Biochemist: The target is an ANTAR domain protein from Anaerofustis, possibly a single domain of it: MDKILIVSANEKSKDTLCELLKEYDDIQIVTTTSASKARRYASNNELSIAIINTPLREEFGTELSMDLSRLNIGTLLIVKSEVSEEISADVESFGVLVISKPIIKSLFYQSFRLQMSVKNRLISLKKENDKLKNKIEEIKIVDRAKLVLIENENLSENEAHKYIEKEAMNRRLSRYQIAKEILVKYNIS

The starting design is an 88-residue minibinder: GPEFRLSAKQLDIMVDMLREDLGLDDEEIKRVLRRARRRLRRYGALYAAAVARINRYLAEKFGDDEDDDEEEEEDDEDDEEFRRKLRQ

Backbone model:
Amino acid sequence: MDKILIVSANEKSKDTLCELLKEYDDIQIVTTTSASKARRYASNNELSIAIINTPLREEFGTELSMDLSRLNIGTLLIVKSEVSEEISADVESFGVLVISKPIIKSLFYQSFRLQMSVKNRLISLKKENDKLKNKIEEIKIVDRAKLVLIENENLSENEAHKYIEKEAMNRRLSRYQIAKEILVKYNIS
Amino acid sequence: GPEFRLSAKQLDIMVDMLREDLGLDDEEIKRVLRRARRRLRRYGALYAAAVARINRYLAEKFGDDEDDDEEEEEDDEDDEEFRRKLRQ
Repeated sequence: MDKILIVSANEKSKDTLCELLKEYDDIQIVTTTSASKARRYASNNELSIAIINTPLREEFGTELSMDLSRLNIGTLLIVKSEVSEEISADVESFGVLVISKPIIKSLFYQSFRLQMSVKNRLISLKKENDKLKNKIEEIKIVDRAKLVLIENENLSENEAHKYIEKEAMNRRLSRYQIAKEILVKYNIS
Repeated sequence: GPEFRLSAKQLDIMVDMLREDLGLDDEEIKRVLRRARRRLRRYGALYAAAVARINRYLAEKFGDDEDDDEEEEEDDEDDEEFRRKLRQ
């Protein structure tokens, strides 16, 4: 379920945006009129998309759009057409898509779907990055355990490597788990 | 890379929208502009031209502005929560 934040000081515009999003069945819509509440909500909750209808009372909304995009929230910024070109030049490098008033439905849906696609790709990349980080940590811990075995058991590096692999296989544990046990056994005691 | 710029014309339109769409008075609008300046200043040197533009705009359209260092401390609470999230 994707959570969509609508930030709009204008109640009519908020209702219009909610109506546009009725095309989608698997979303949850949250609304606020306040930029400060929007930042607080985004800090404490996972959001897929934020839609900012300018102007807001506390700030115009440009800075909010850049801030939310930096949290990897797909961000749409709705502005008066007279400023849309300049604002687009300022915020598109942050991944914010600008939508001019009055809203053309087809352009709104295209922009919304694009931000959703980008968000889904970023989640995929985040997962791969997390997997790589975990592999690096495992390598570090296994390497430390090998050094402990070399120092304390007079093993070659190859022998320490094979010991850890054999123990992992025999005990049906990961090499990481075996390495952690070795570190506890030899380094703490 | 691209410089973040605010033209005087863009600021005029933004201010007109704040007045017309939201009914903000001059003191509320000044507060909005000061907050924008503070945020852009914190974003870094890439935004110095926009900060300078807002400074001139406040002076020319709303009179010379006093030092606002004290007022900016209240806005730091929202920024601190948000920056904590960015660090994760």

How does it sit on the target?

Structural biologist: All the structures and binding effects here come from computation, not from experiment. In binder helix 1, Ile13, Met14, Met17, Leu18 and Leu22 cover a patch that includes target Pro55, Phe60 and Val83. In the preceding loop, binder Phe4 rests on target Met66 and Asp90. Helix 2 faces the target's acidic Glu58, Glu59, Glu63 and Asp67. From helix 4, binder Phe82 and Leu86 meet target Leu71, while binder Asp78 forms a salt bridge with target Arg40. This is our baseline, and any design that improves on the baseline replaces it.

Biochemist: What happens with Gln10→Ala in helix 1 and Ala36→His in helix 2?

Structural biologist: The pair is disfavored by the calculation. Binder Gln10 lies against target Glu86, which the shorter alanine hardly reaches. Binder His36 gains a hydrogen bond to target Glu63, but contacts with target Pro55 and Glu58 are lost elsewhere. Neither change can be blamed alone.

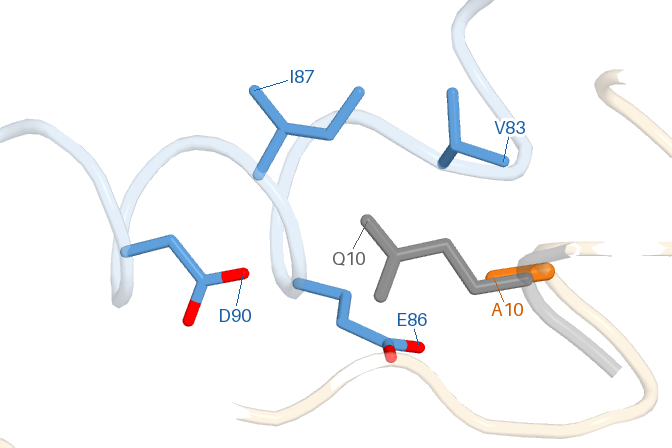
Gln10→Ala near target Val83, Glu86, Ile87 and Asp90, with the old side chain gray, the new one orange and target residues blue. Throughout, dashed lines are the polar contacts of just the one model drawn; a bond that most other predictions lack is treated as absent in the text.

Biochemist: And Asp79→Tyr, in helix 4?

Structural biologist: That design is predicted to bind more tightly. The aspartate has no steady partner, whereas the tyrosine lies against target Arg39. An aromatic ring suits arginine's long, flat-ended side chain, which may explain the gain. The pose also shifts, bringing binder Gln10 onto target Phe60 and Val83. Tyr79 joins the baseline.

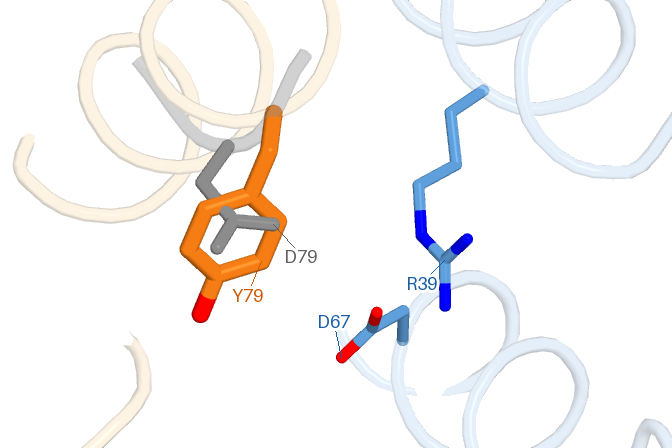
Asp79→Tyr beside target Arg39 and Asp67.

Biochemist: What about Leu22→Tyr in helix 1 with Arg83→Asp in helix 4?

Structural biologist: The calculation strongly disfavors them. In the baseline, binder Leu22 touches target Arg57, and binder Arg83 sits near the similarly charged target Arg70. Reversing that charge looks helpful on paper, but no reliable pose emerges, so the effects of charge and added bulk cannot be separated.

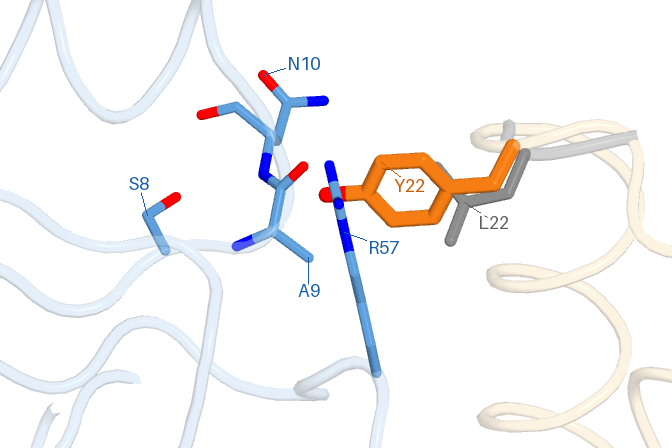
Leu22→Tyr, overlaid on the baseline pose, near target Ala9 and Arg57.

Biochemist: How does Phe82→Gly in helix 4 fare?

Structural biologist: Predicted binding is much weaker. The ring spans target Arg39, Asp67 and Leu71, and without it the binder cannot be placed with confidence. Glycine probably leaves that surface uncovered and may loosen the helix too.

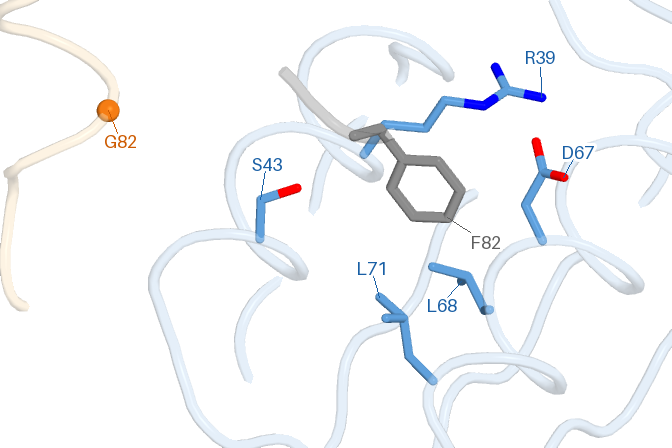
Phe82→Gly, overlaid on the baseline pose, with target Arg39, Asp67 and Leu71.

Biochemist: What does Leu18→Asn do in helix 1?

Structural biologist: It is strongly disfavored. Leucine's contact with target Arg57 gives way to a hydrogen bond to the backbone of target Leu56. The pose shifts, and binder Phe4 leaves target Thr62 and Glu63. The new polar bond apparently cannot make up for the disturbed packing.

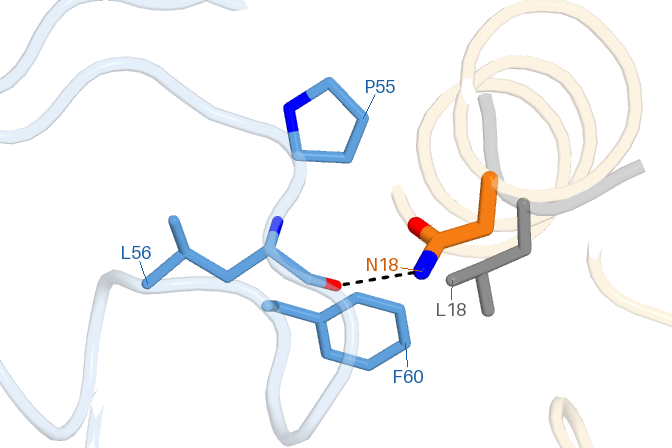
Leu18→Asn near target Pro55, Leu56 and Phe60, with the old binder overlaid on the new pose.

Biochemist: And its neighbor, Met17→Leu?

Structural biologist: This design is predicted to bind far more weakly. Methionine fits against target Ala9, Pro55 and Leu56, while the leucine version has no dependable pose. Both are hydrophobic, so the flexible, unbranched shape may be what matters.

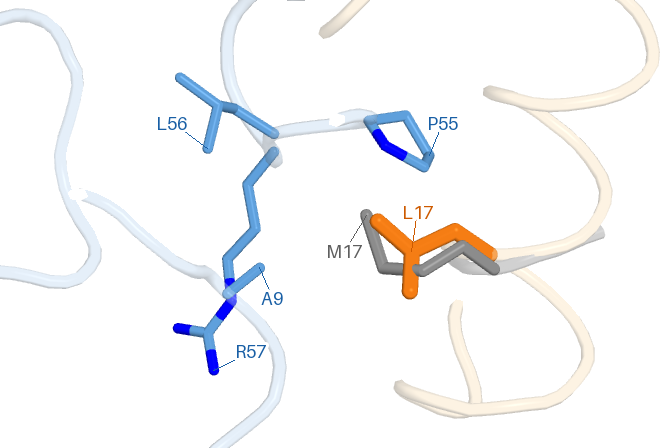
Met17→Leu among target Ala9, Pro55, Leu56 and Arg57.

Biochemist: What of Phe4→Ser in the opening loop, together with Arg39→Tyr in binder helix 2?

Structural biologist: Together they are heavily disfavored. Binder Phe4 covers target Thr62, Glu63 and Met66, and binder Arg39 hydrogen-bonds to the backbone of target Glu58. Losing either could matter, but the new complex is too uncertain to say which does.

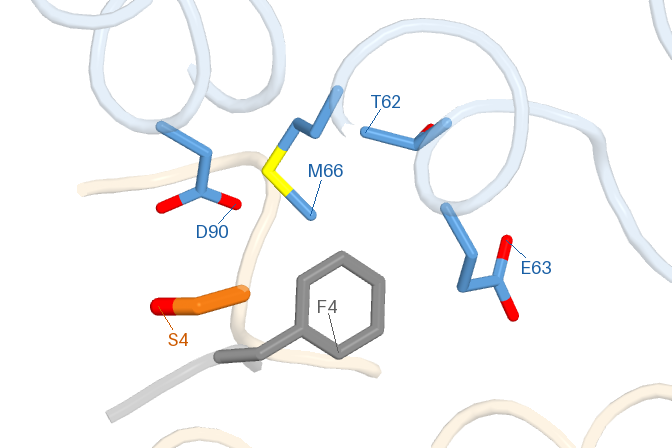
Phe4→Ser, overlaid on the baseline pose, near target Thr62, Glu63 and Met66.

Biochemist: Back in helix 1, how about Met17→Phe?

Structural biologist: Much weaker binding is predicted, with no trustworthy pose. A rigid ring, like a branched leucine, may be unable to follow the surface around target Ala9, Pro55 and Leu56 as methionine does.

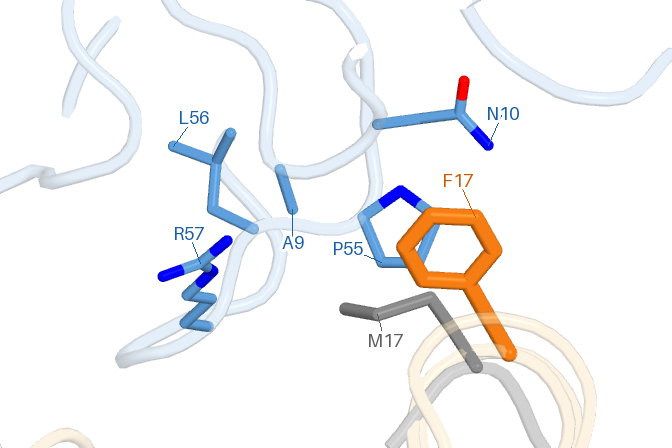
Met17→Phe, overlaid on the baseline pose, beside target Ala9, Pro55 and Leu56.

Biochemist: What comes of Met14→Trp in helix 1 plus Phe82→Leu in helix 4?

Structural biologist: Predicted binding is about the same, so the baseline stays. Tryptophan keeps methionine's contacts with target Pro55, Glu59 and Phe60, reaches target Glu58 and hydrogen-bonds to the backbone of target Leu56. Leucine touches the same residues as phenylalanine. Both seem tolerated, although a gain from one could mask a loss from the other.

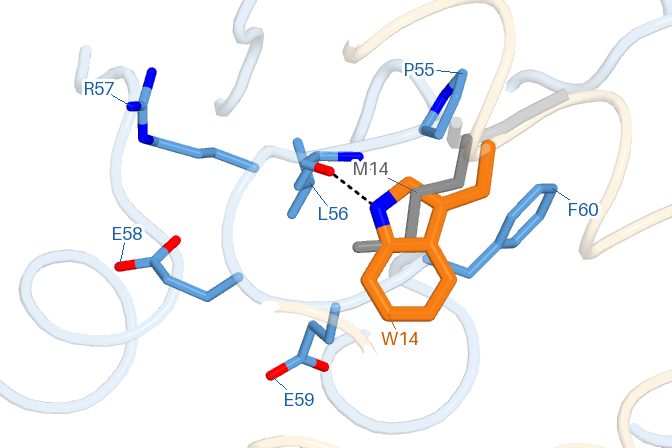
Met14→Trp along the target loop from Pro55 to Phe60.

Biochemist: And Val32→Thr in helix 2?

Structural biologist: It is strongly disfavored by the calculation. Valine only grazes target Arg57 and Glu58, yet swapping a methyl for a hydroxyl leaves the binder without a convincing placement. The contacts do not explain so large an effect.

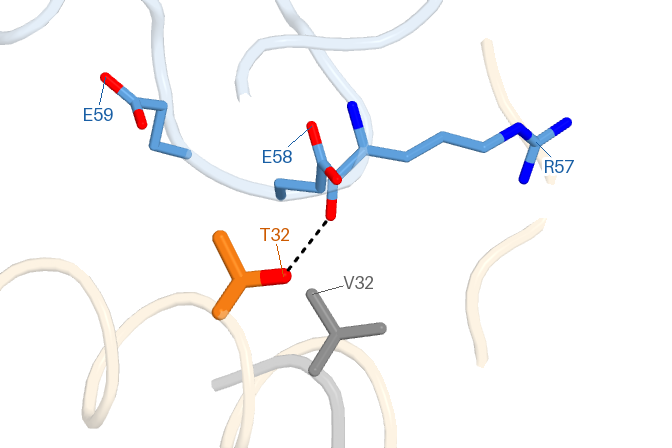
Val32→Thr near target Arg57, Glu58 and Glu59.

Biochemist: What does Arg5→Asp do in the opening loop?

Structural biologist: The design is expected to bind much more weakly. Arginine just brushes target Asp90. Aspartate gains a backbone hydrogen bond there but brings a negative charge near an acid, which may be costly. Binder Gln10 also loses its hold on target Phe60, Val83 and Glu86.

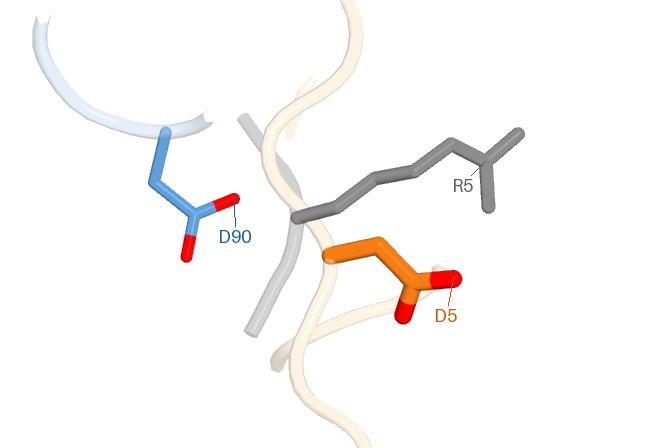
Arg5→Asp beside target Asp90, with the old binder overlaid on the new pose.

Biochemist: How about Lys85→Leu in helix 4?

Structural biologist: The calculation disfavors it by a wide margin. Lysine hydrogen-bonds to the backbone of target Ala42 and Ser43 and leans on target Ser43 and Leu71. Leucine keeps only the packing against Ser43, and the pose moves. Lysine's reach and polar tip are probably both useful here.

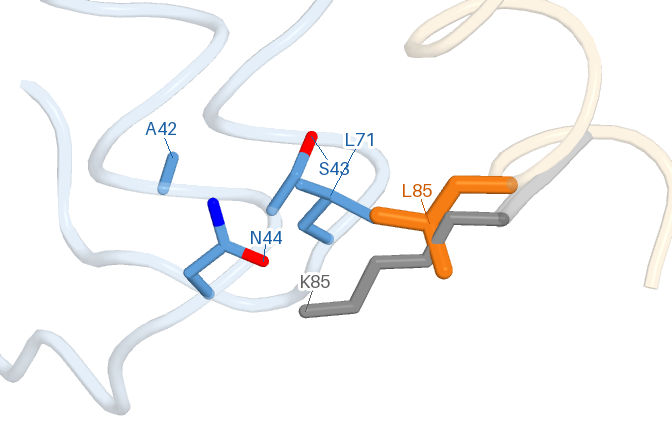
Lys85→Leu with target Ala42, Ser43, Asn44 and Leu71.

Biochemist: And Asp78→Asn in the same helix?

Structural biologist: Far weaker binding is predicted. Aspartate sits against target Ser36 and forms the salt bridge with target Arg40. Asparagine is nearly the same shape, yet gives no reliable pose, which points to the missing charge.

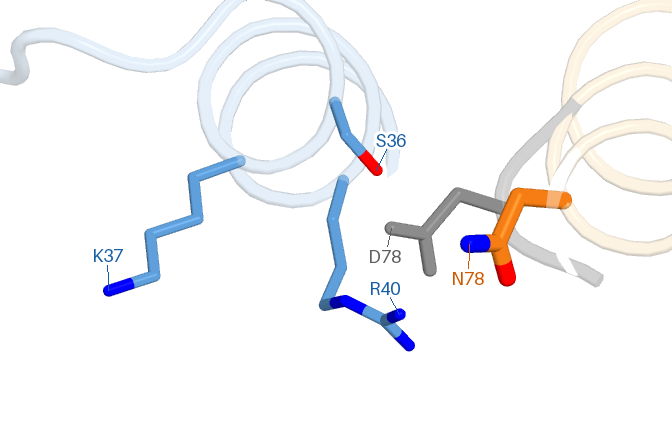
Asp78→Asn near target Ser36, Lys37 and Arg40.

Biochemist: What happens with Phe82→Glu, also in helix 4?

Structural biologist: That is strongly disfavored, and the binder's position becomes uncertain. Glutamate could in principle pair with target Arg39, but it would also face the target's acidic Asp67 and nonpolar Leu71. Taken with the glycine and leucine designs, this suggests a need for hydrophobic bulk.

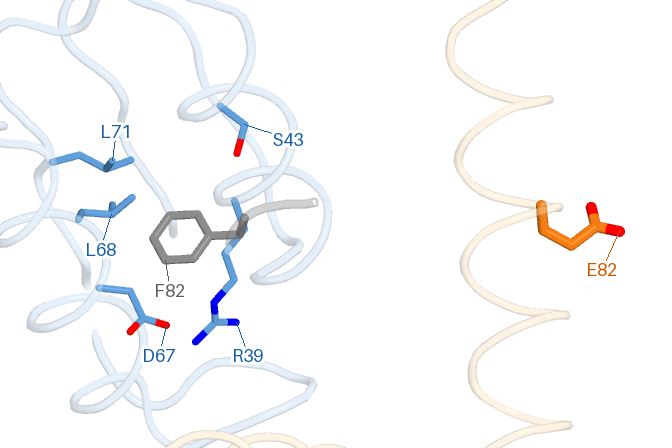
Phe82→Glu, overlaid on the baseline pose, among target Arg39, Asp67, Leu68 and Leu71.

Biochemist: What about Ser7→His in the opening loop with Val32→Asp in helix 2?

Structural biologist: The pair is predicted to bind more weakly. Serine's hydrogen bond to target Glu86 is replaced by histidine resting on that residue and bonding to target Asp90. Aspartate turns valine's light touch into a salt bridge with target Arg57. However, binder Gln10 loses its contacts with target Val83 and Glu86, so the losses may outweigh the new bonds.

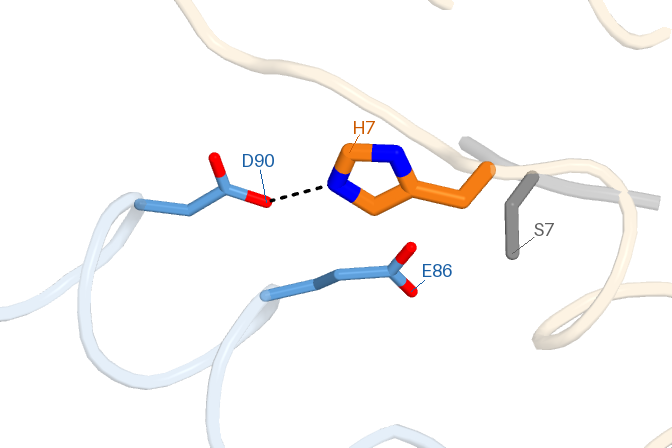
Ser7→His beside target Glu86 and Asp90.

Biochemist: How does Asp78→Thr in helix 4 fare?

Structural biologist: It is disfavored. Threonine only skims target Ser36, Arg39 and Arg40, the salt bridge is gone, and the pose shifts. Lost charge is again the likely cause, though the contacts do not show why threonine costs less than asparagine.

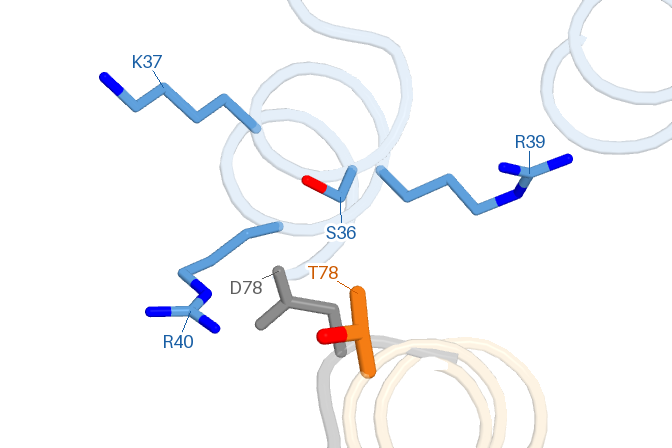
Asp78→Thr near target Ser36, Arg39 and Arg40.

Biochemist: And Ile13→Met in helix 1?

Structural biologist: Predicted binding weakens greatly. Isoleucine touches target Pro55, Phe60, Lys80 and Val83, and methionine retains only Val83. The compact, branched side chain seems to fill this site better than a long, flexible one.

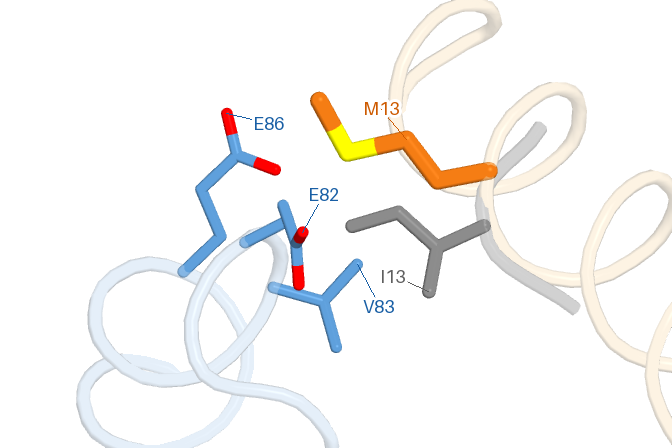
Ile13→Met near target Glu82, Val83 and Glu86, with the old binder overlaid on the new pose.

Biochemist: What comes of Gln10→Met in helix 1 with Val32→Ile in helix 2?

Structural biologist: The calculation favors this design, and both changes are kept. Methionine gives up glutamine's hydrogen bond to target Glu86 and its contact with target Phe60, lying instead along target Val83, Glu86 and Ile87. Isoleucine settles against target Glu58, which valine scarcely reaches. The pose shifts, with binder Met17 gaining target Phe60 as binder Ile13 leaves it. Better nonpolar packing is a plausible reason, but neither change can take the credit alone.

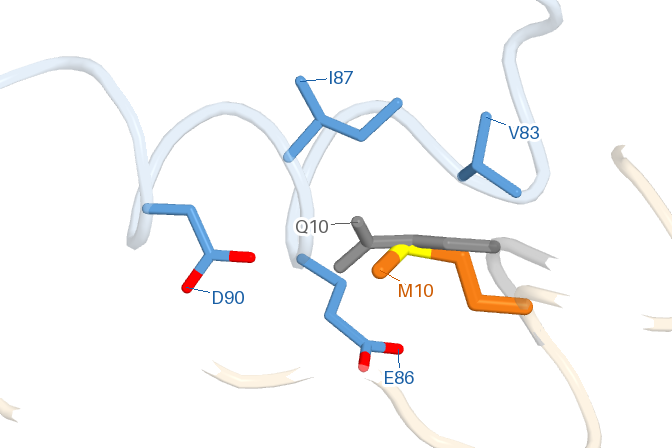
Gln10→Met near target Val83, Glu86 and Ile87, with the old binder overlaid on the new pose.

Biochemist: Which design comes out best overall?

Structural biologist: The one carrying Gln10→Met, Val32→Ile and Asp79→Tyr. It is predicted to bind more tightly than the starting design, and its interface is modelled with confidence. Its sequence is: GPEFRLSAKMLDIMVDMLREDLGLDDEEIKRILRRARRRLRRYGALYAAAVARINRYLAEKFGDDEDDDEEEEEDDEDYEEFRRKLRQ

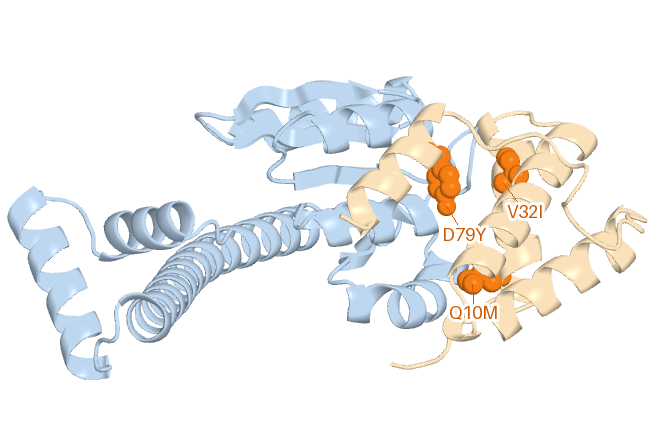
The whole final complex, with the target pale blue, the binder pale orange and the side chains that differ from the start as orange spheres.

Biochemist: So what does this target want from a binder?

Structural biologist: The predictions favor a hydrophobic face on helix 1 over target Pro55, Phe60, Val83 and Ile87. Shape appears to count there: on the binder, they prefer branched Ile13, flexible Met17 and nonpolar Leu18, while position 14 may accept a larger ring. Binder Met10 and Ile32 are favored as a pair. Binder Phe4 and Leu22 flank this face, though neither is changed in isolation.

On binder helix 4, the predictions favor an acid at 78 for target Arg40, tyrosine at 79 against target Arg39, a sizable hydrophobic side chain at 82 against target Leu71, and lysine at 85 to hydrogen-bond around target Ser43 and Asn44.

They argue against polar replacements at binder positions 18, 32 and 82, glycine at 82, an acid at 5 and removing the charge at 78. They also discourage trading established packing for an extra hydrogen bond or salt bridge, or assuming that one hydrophobic side chain can stand in for another.